# Designing a minibinder for a chalcone isomerase family protein

This site on a chalcone isomerase family protein from Pseudoalteromonas xiamenensis mixes aromatic and aliphatic side chains with charged ones. A binder must cover the greasy surfaces without stranding charges away from water. All structures and outcomes here are computed predictions, not assay results.

Target: MHRFISLFIFFSICVVHSAKAHSTGYESFKPVAGETTYRYLFWDVYSAQLFTPTGQYNPEDPLALLLTYKMTLKGKDIAERSIKEMRLQGLKDKSKQVAWGNTLKTIFPDVGDGDVLLGQKNADGSTSFYYNNNQIGFIDDADFTSWFFNIWLGQKTSEPALRAELLGLEGNKK

Starting binder, 64 residues: MEDMLDAELSPEERQLFRRKRARVLKEHGIDLEEMSQRMSPKEQDEYMRELIVNDPGDDGVPPF

Modelled complex:
């Protein structure tokens, strides 16, 4: 009897945590602006589009950032670059850099032309990751979520033109 | 090829591109003449693009 109850509770907790907490909830979200292309030098790396529940960006609201890649990138390089961008924006906590970097290397796959990575900021401040519509990761850390999406949306981003396009700012078009 | 860089890139971007290309050629042992014998110009551009964009140097890294 005790083994049945313990196994059932443990199994139920794992299933509930993994399966039901986070769908790709952005089906009901609205685009903040049009799709935009990120170029590095004269190469297209990915196209990007930001979605929110209202179609307006507010830092405290849920959001989804959809990246459609146009070239091959290694998942470990994407993870390392994410941490480097956080450092450039002022993340000084080295234990967070190491822990988040290791977590992202576990989550991020290699990507190629036409592959889609979706980062979703959930209402509870967690982050869900999807690869080609399949969930590949979940980080229940609001501090991570803030630093991660600030890579593109923070005022200290290394790519202010990309930020302006994602946010639909001031006559920004193509 | 240098003329195309002038048309598409700023002076700073051209310097960055040349620096990354030189590093990639050295690190991967690429002989441009030998590569042109095996690859079309389009194939060469695609191959070099992947190496340059993925180059981990400190001089600019694309965001995620």
């Amino acid at each position: 009897m005790h083994r049945f109850i313990s196994l059932f509770i443990f199994f139920s907790i794992c299933v509930v945590h993994s399966a039901k907490a986070h769908s790709t909830g952005y089906e009901s979200f609205k685009p903040v602006a049009g799709e935009t292309t990120y170029r590095y030098l004269f190469w297209d790396v990915y196209s990007a589009q930001l979605f929110t529940p209202t179609g307006q960006y507010n830092p405290e609201d849920p959001l989804a950032l959809l990246l459609t890649y146009k070239m091959t990138l290694k998942g470990k390089d994407i993870a390392e670059r994410s941490i480097k961008e956080m450092r450039l924006q002022g993340l000084k906590d080295k234990s967070k850099q190491v822990a988040w970097g290791n977590t992202l290397k576990t989550i991020f796959p290699d990507v190629g032309d036409g592959d889609v990575l979706l980062g979703q900021k959930n209402a509870d401040g967690s982050t869900s990751f999807y690869y080609n519509n399949n969930q590949i990761g979940f980080i229940d850390d609001a501090d991570f979520t803030s630093w991660f999406f600030n890579i593109w949306l923070g005022q200290k981003t290394s790519e202010p033109a990309l930020r302006a396009e994602l946010l639909g700012l001031e006559g920004n078009k193509k | 090829m240098e003329d195309m860089l002038d048309a598409e890139l700023s002076p700073e971007e051209r310097q960055l591109f040349r620096r990354k290309r030189a590093r990639v050629l050295k690190e991967h042992g690429i002989d441009l003449e030998e590569m042109s014998q095996r690859m079309s110009p389009k194939e060469q551009d695609e191959y070099m693009r992947e190496l340059i964009v993925n180059d981990p140097g400190d001089d600019g890294v694309p965001p995620f």

Each design alters one binder residue in the template, the best design so far.

## 1. G60->N

Binder loop residue G60 grazes target Y40. Does binding go up, go down or stay flat?

Prediction: Flat. Asparagine also only brushes Y40, probably contributing little. The template stays.

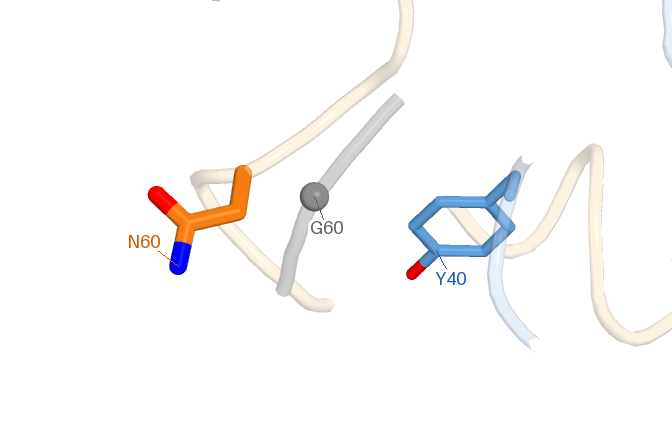
G60->N beside target Y40, with the old side chain gray, the new one orange and target residues blue. Dashes in these pictures mark polar contacts in a single prediction; the text follows the consensus of the predictions, so the two can differ.

## 2. I52->E

I52, in the binder's fourth helix, rests against target W43. Is glutamate good or bad for binding?

Prediction: Bad. No reliable pose emerges. A carboxylate is probably a poor substitute for hydrocarbon against the indole ring.

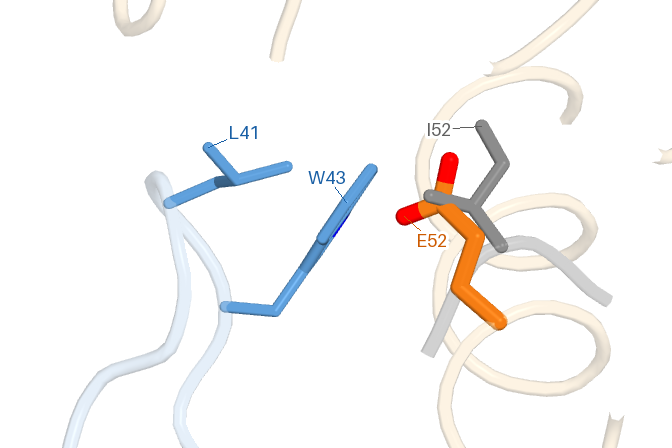
I52->E overlaid on the earlier pose, with target L41 and W43.

## 3. V53->A

Neighbouring V53 touches target Y40, W43 and M71, and its backbone hydrogen-bonds to R81. Would alanine keep, gain or lose binding?

Prediction: Likely to lose binding. The pose becomes uncertain, perhaps because a methyl group underfills this hydrophobic patch.

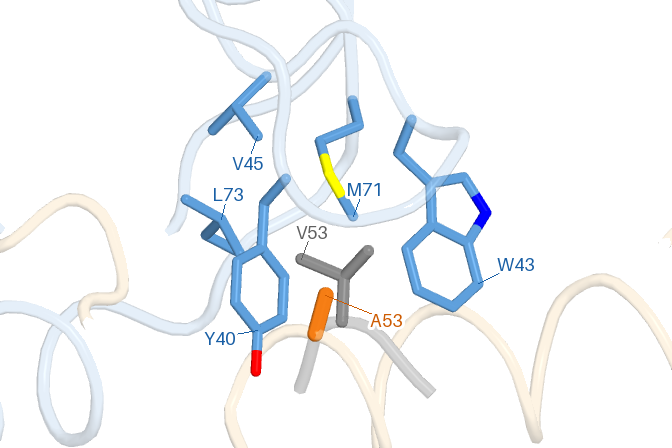
V53->A with target Y40, W43, V45, M71 and L73.

## 4. P63->L

P63, in the binder's tail, lies against target Y38 and E159. Does leucine make a stronger partner?

Prediction: Yes, far stronger. L63 nestles against target L73, I78 and R81, and its backbone hydrogen-bonds to Y69. Binder F64 now occupies a hydrophobic pocket, and binder E50 gains a salt bridge to target K74. Removing the proline ring plausibly lets the tail reseat itself. This becomes the template.

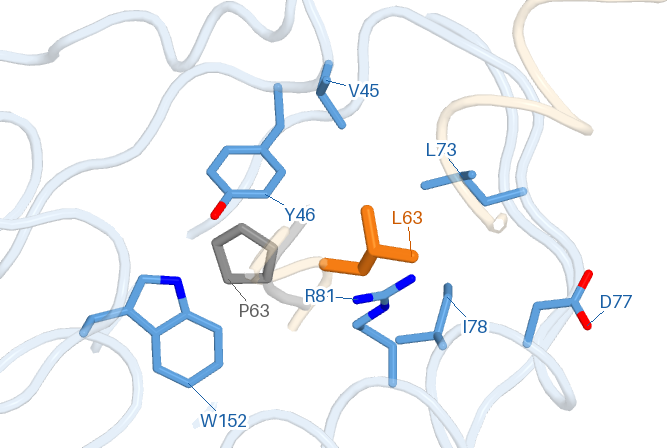
P63->L with target residues including L73, I78 and R81.

## 5. F64->W

The binder's last residue, F64, sits among target L67, F108, L117, L118, G119, F129, F148 and W152, with a backbone hydrogen bond to S82. Is binding gained or reduced with tryptophan?

Prediction: Greatly reduced. W64 lies outside the pocket, against target L73, D77, I78 and R81. The larger ring probably does not fit.

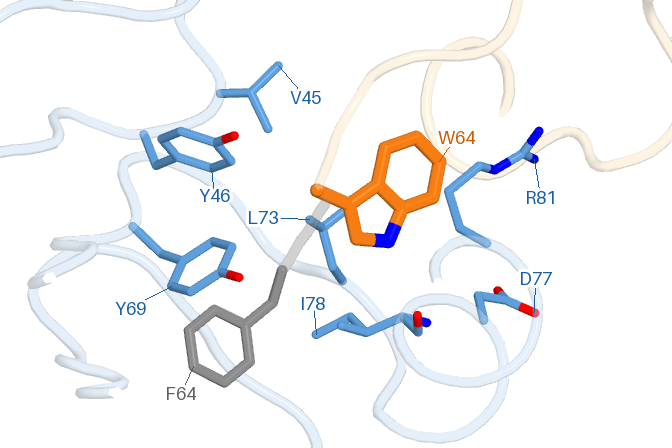
F64->W with target residues including L73, D77, I78 and R81.

## 6. N54->S

N54, in the fourth helix, touches target D77 and hydrogen-bonds through its backbone to R81. With serine, is binding up, down or flat?

Prediction: Up. S54 keeps the D77 contact but loses the hydrogen bond, while binder L5, E13 and L16 find new contacts around target F42 and W43. These shifts do not clearly explain the gain. The template now carries L63 and S54.

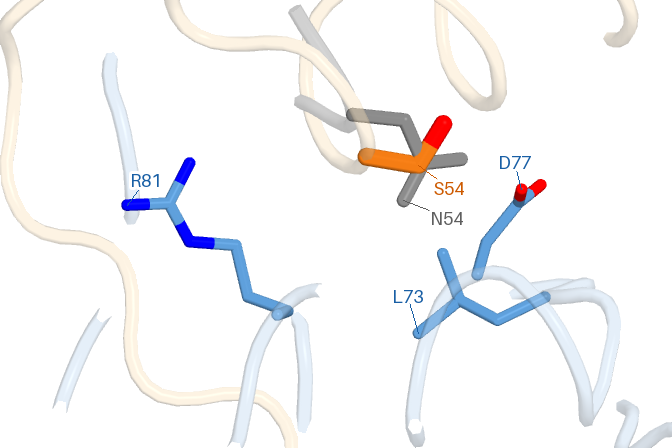
N54->S with target L73, D77 and R81.

## 7. L16->H

L16, in the binder's second helix, leans on target F42. Is histidine good or bad for binding?

Prediction: Very bad. H16 hydrogen-bonds to target Y40 instead, which apparently cannot make up for leucine's nonpolar packing.

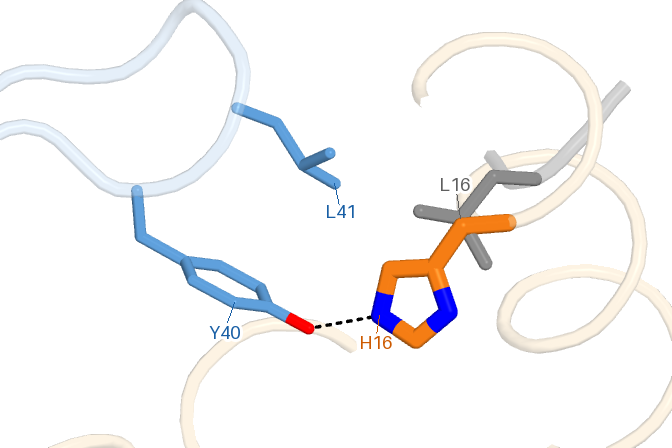
L16->H with target Y40 and L41, the old binder overlaid on the new pose.

## 8. P56->M

Binder loop residue P56 contacts target Y40 and R81. Should we expect methionine to keep, gain or lose binding?

Prediction: Likely to lose a great deal. M56 leaves Y40 and lies along target E80, R81 and K84. Proline's rigidity may help steer the tail.

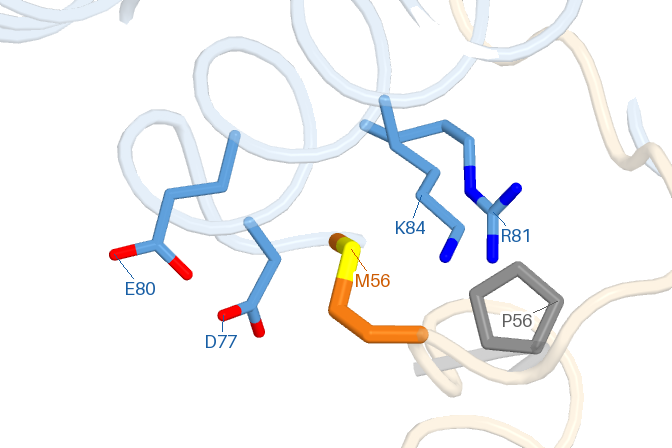
P56->M with target D77, E80, R81 and K84, the old binder overlaid on the new pose.

## 9. L9->A

L9, between the binder's first two helices, touches target F42. Does alanine give the target a stronger partner?

Prediction: No, an equivalent one. A9 still reaches F42, so leucine's extra bulk seems dispensable. The template stays.

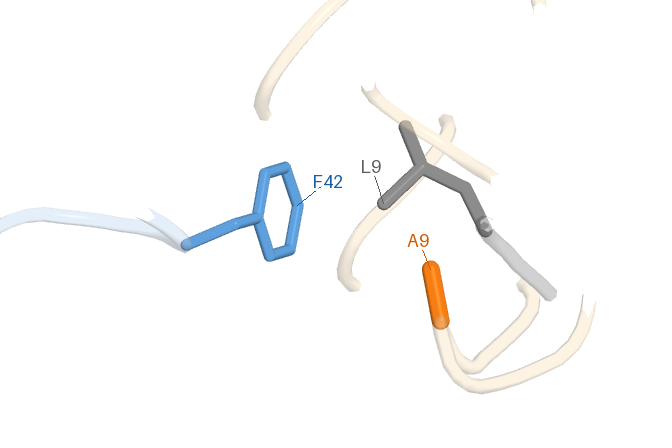
L9->A beside target F42.

## 10. V53->M

Binder V53 now contacts target W43, V45 and M71. Is binding gained or reduced with methionine?

Prediction: Reduced. M53 keeps W43 and M71, trades V45 for Y40 and adds a backbone hydrogen bond to R81. Since alanine also fares worse, valine's compact, branched shape seems to suit this patch.

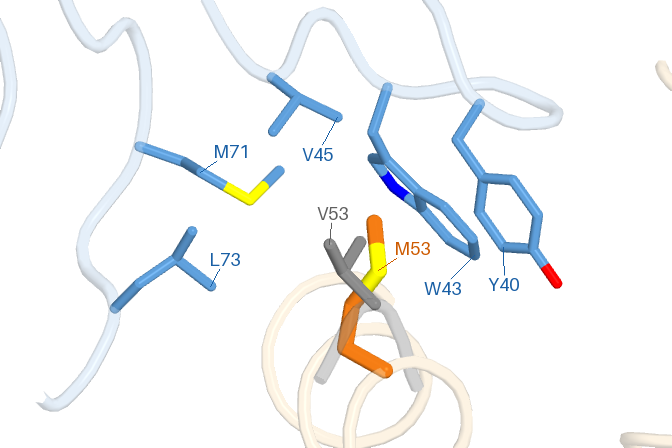
V53->M with target Y40, W43, V45, M71 and L73.

## 11. L63->M

Binder L63 fits against target L73, I78 and R81, its backbone bonded to Y69. Does methionine send binding up, down or neither?

Prediction: Sharply down. The pose shifts, and M63 moves to target Y38, E85, I151, W152 and E159, near where proline sat. Removing proline thus seems insufficient, and leucine's shape probably matters too.

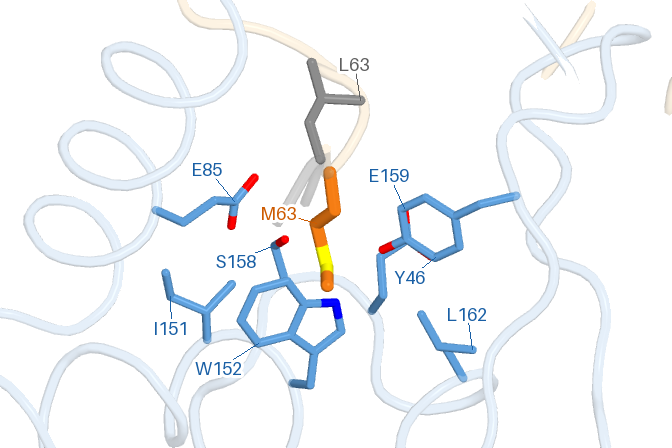
L63->M with target residues including E85, I151, W152 and E159.

## 12. E50->H

E50, in the fourth helix, touches target T72 and L73 and pairs with K74, close to the like-charged D77. Is histidine good or bad for binding?

Prediction: Very bad. The pose moves, leaving H50 hydrogen-bonded to the T72 backbone. The lost salt bridge probably outweighs any relief from repulsion.

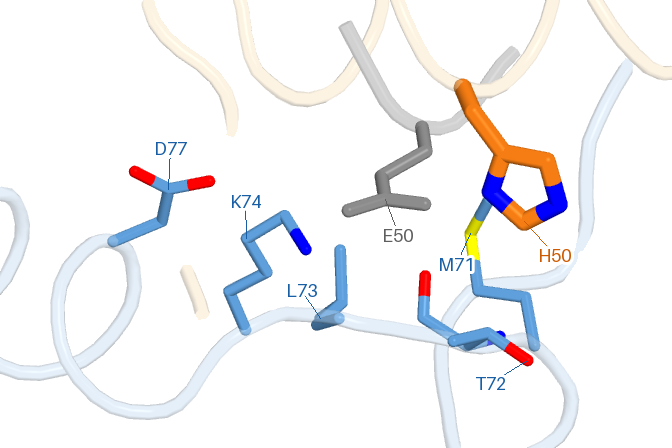
E50->H with target M71, T72, L73, K74 and D77.

## 13. L9->M

Binder L9 rests on target F42. Would methionine keep, gain or lose binding?

Prediction: Likely to lose much of it. M9 reaches both L41 and F42, but the pose shifts. The position may tolerate shortening better than lengthening, though the contacts do not explain so large a drop.

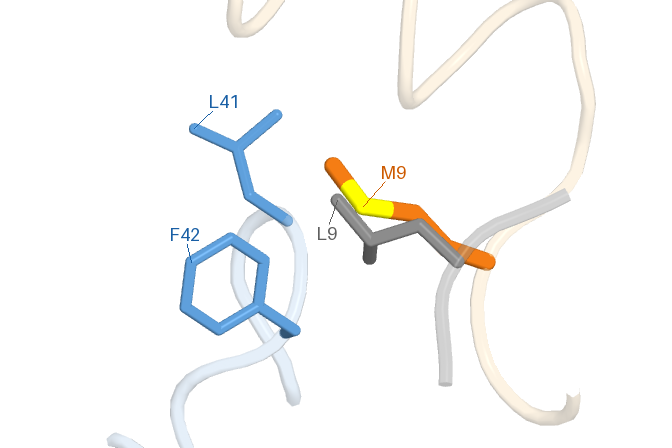
L9->M with target L41 and F42, the old binder overlaid on the new pose.

## 14. K20->F

K20, in the second helix, lies against target L41. Does phenylalanine make a stronger partner?

Prediction: No, a far weaker one. F20 finds no lasting contact with the target. Lysine's flexible chain may reach L41 where a rigid ring cannot.

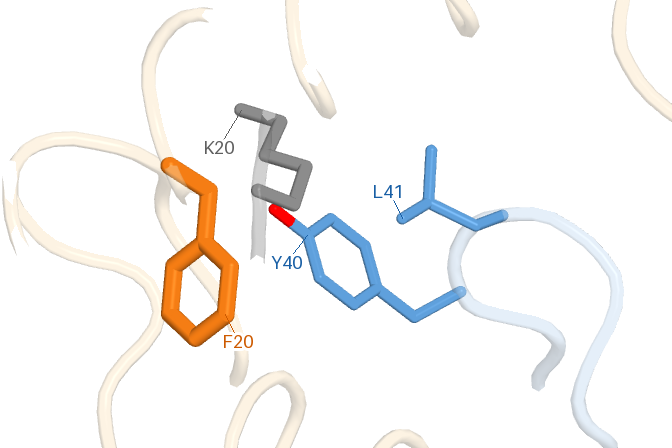
K20->F with target Y40 and L41.

## 15. P56->V

Binder P56 sits against target Y40 and R81. Is binding gained or reduced with valine?

Prediction: Greatly reduced. The pose shifts, and V56 gives up that packing for a backbone hydrogen bond to target K84. Together with methionine, this suggests that the position needs proline's constrained backbone more than hydrophobicity.

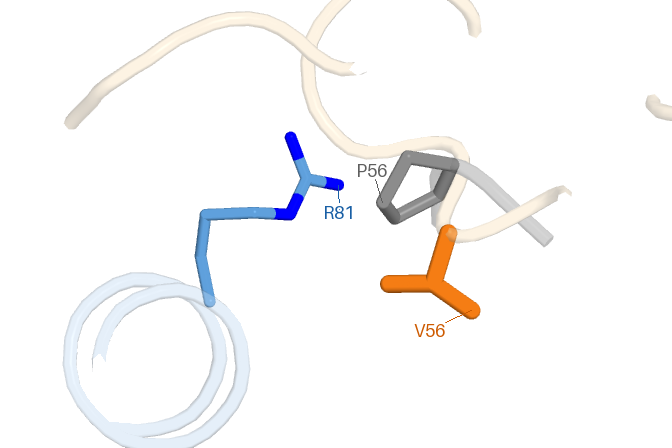
P56->V with target R81, the old binder overlaid on the new pose.

## 16. R49->G

R49, in the fourth helix, lies across target W43 and M71. With glycine, is binding up, down or flat?

Prediction: Far down. G49 only skims target M71, T72 and L73. Glycine removes the side chain covering W43 and may also loosen the helix.

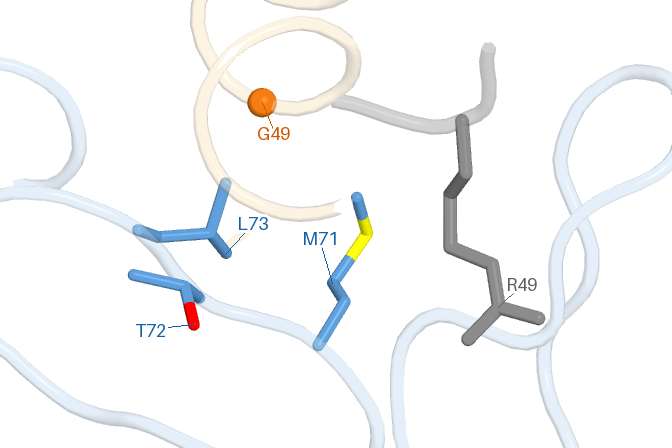
R49->G with target M71, T72 and L73, the old binder overlaid on the new pose.

## What this target wants

The best design is design 6, carrying P63->L and N54->S. It is predicted to bind far better than the start, with a confidently modelled interface.

Final binder: MEDMLDAELSPEERQLFRRKRARVLKEHGIDLEEMSQRMSPKEQDEYMRELIVSDPGDDGVPLF

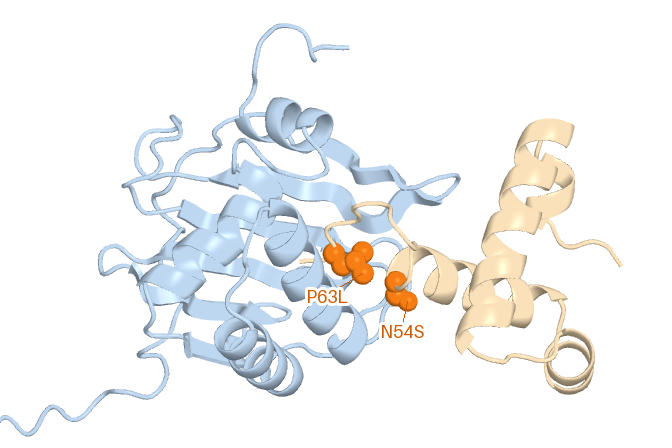
The final complex, target pale blue and binder pale orange, with changed side chains as orange spheres.

The predictions favor a tail with phenylalanine at binder position 64 in the hydrophobic pocket, leucine at 63 against target L73 and I78, and proline at 56 beside target Y40 and R81.

In the fourth helix, they favor R49, I52 and V53 covering target W43 and its surroundings, glutamate at 50 paired with target K74, and serine over asparagine at 54. In the second helix, they favor L16 against target F42 and flexible K20 against target L41. Binder position 9 tolerates alanine, and position 60 accepts asparagine in the starting design.

They disfavor a larger ring at binder position 64, polar replacements at 16 or 52, phenylalanine at 20, glycine at 49, histidine at 50, alanine at 53 and valine at 56. Methionine lowers predicted binding at 9, 53, 56 and 63, suggesting that shape matters here as well as hydrophobicity.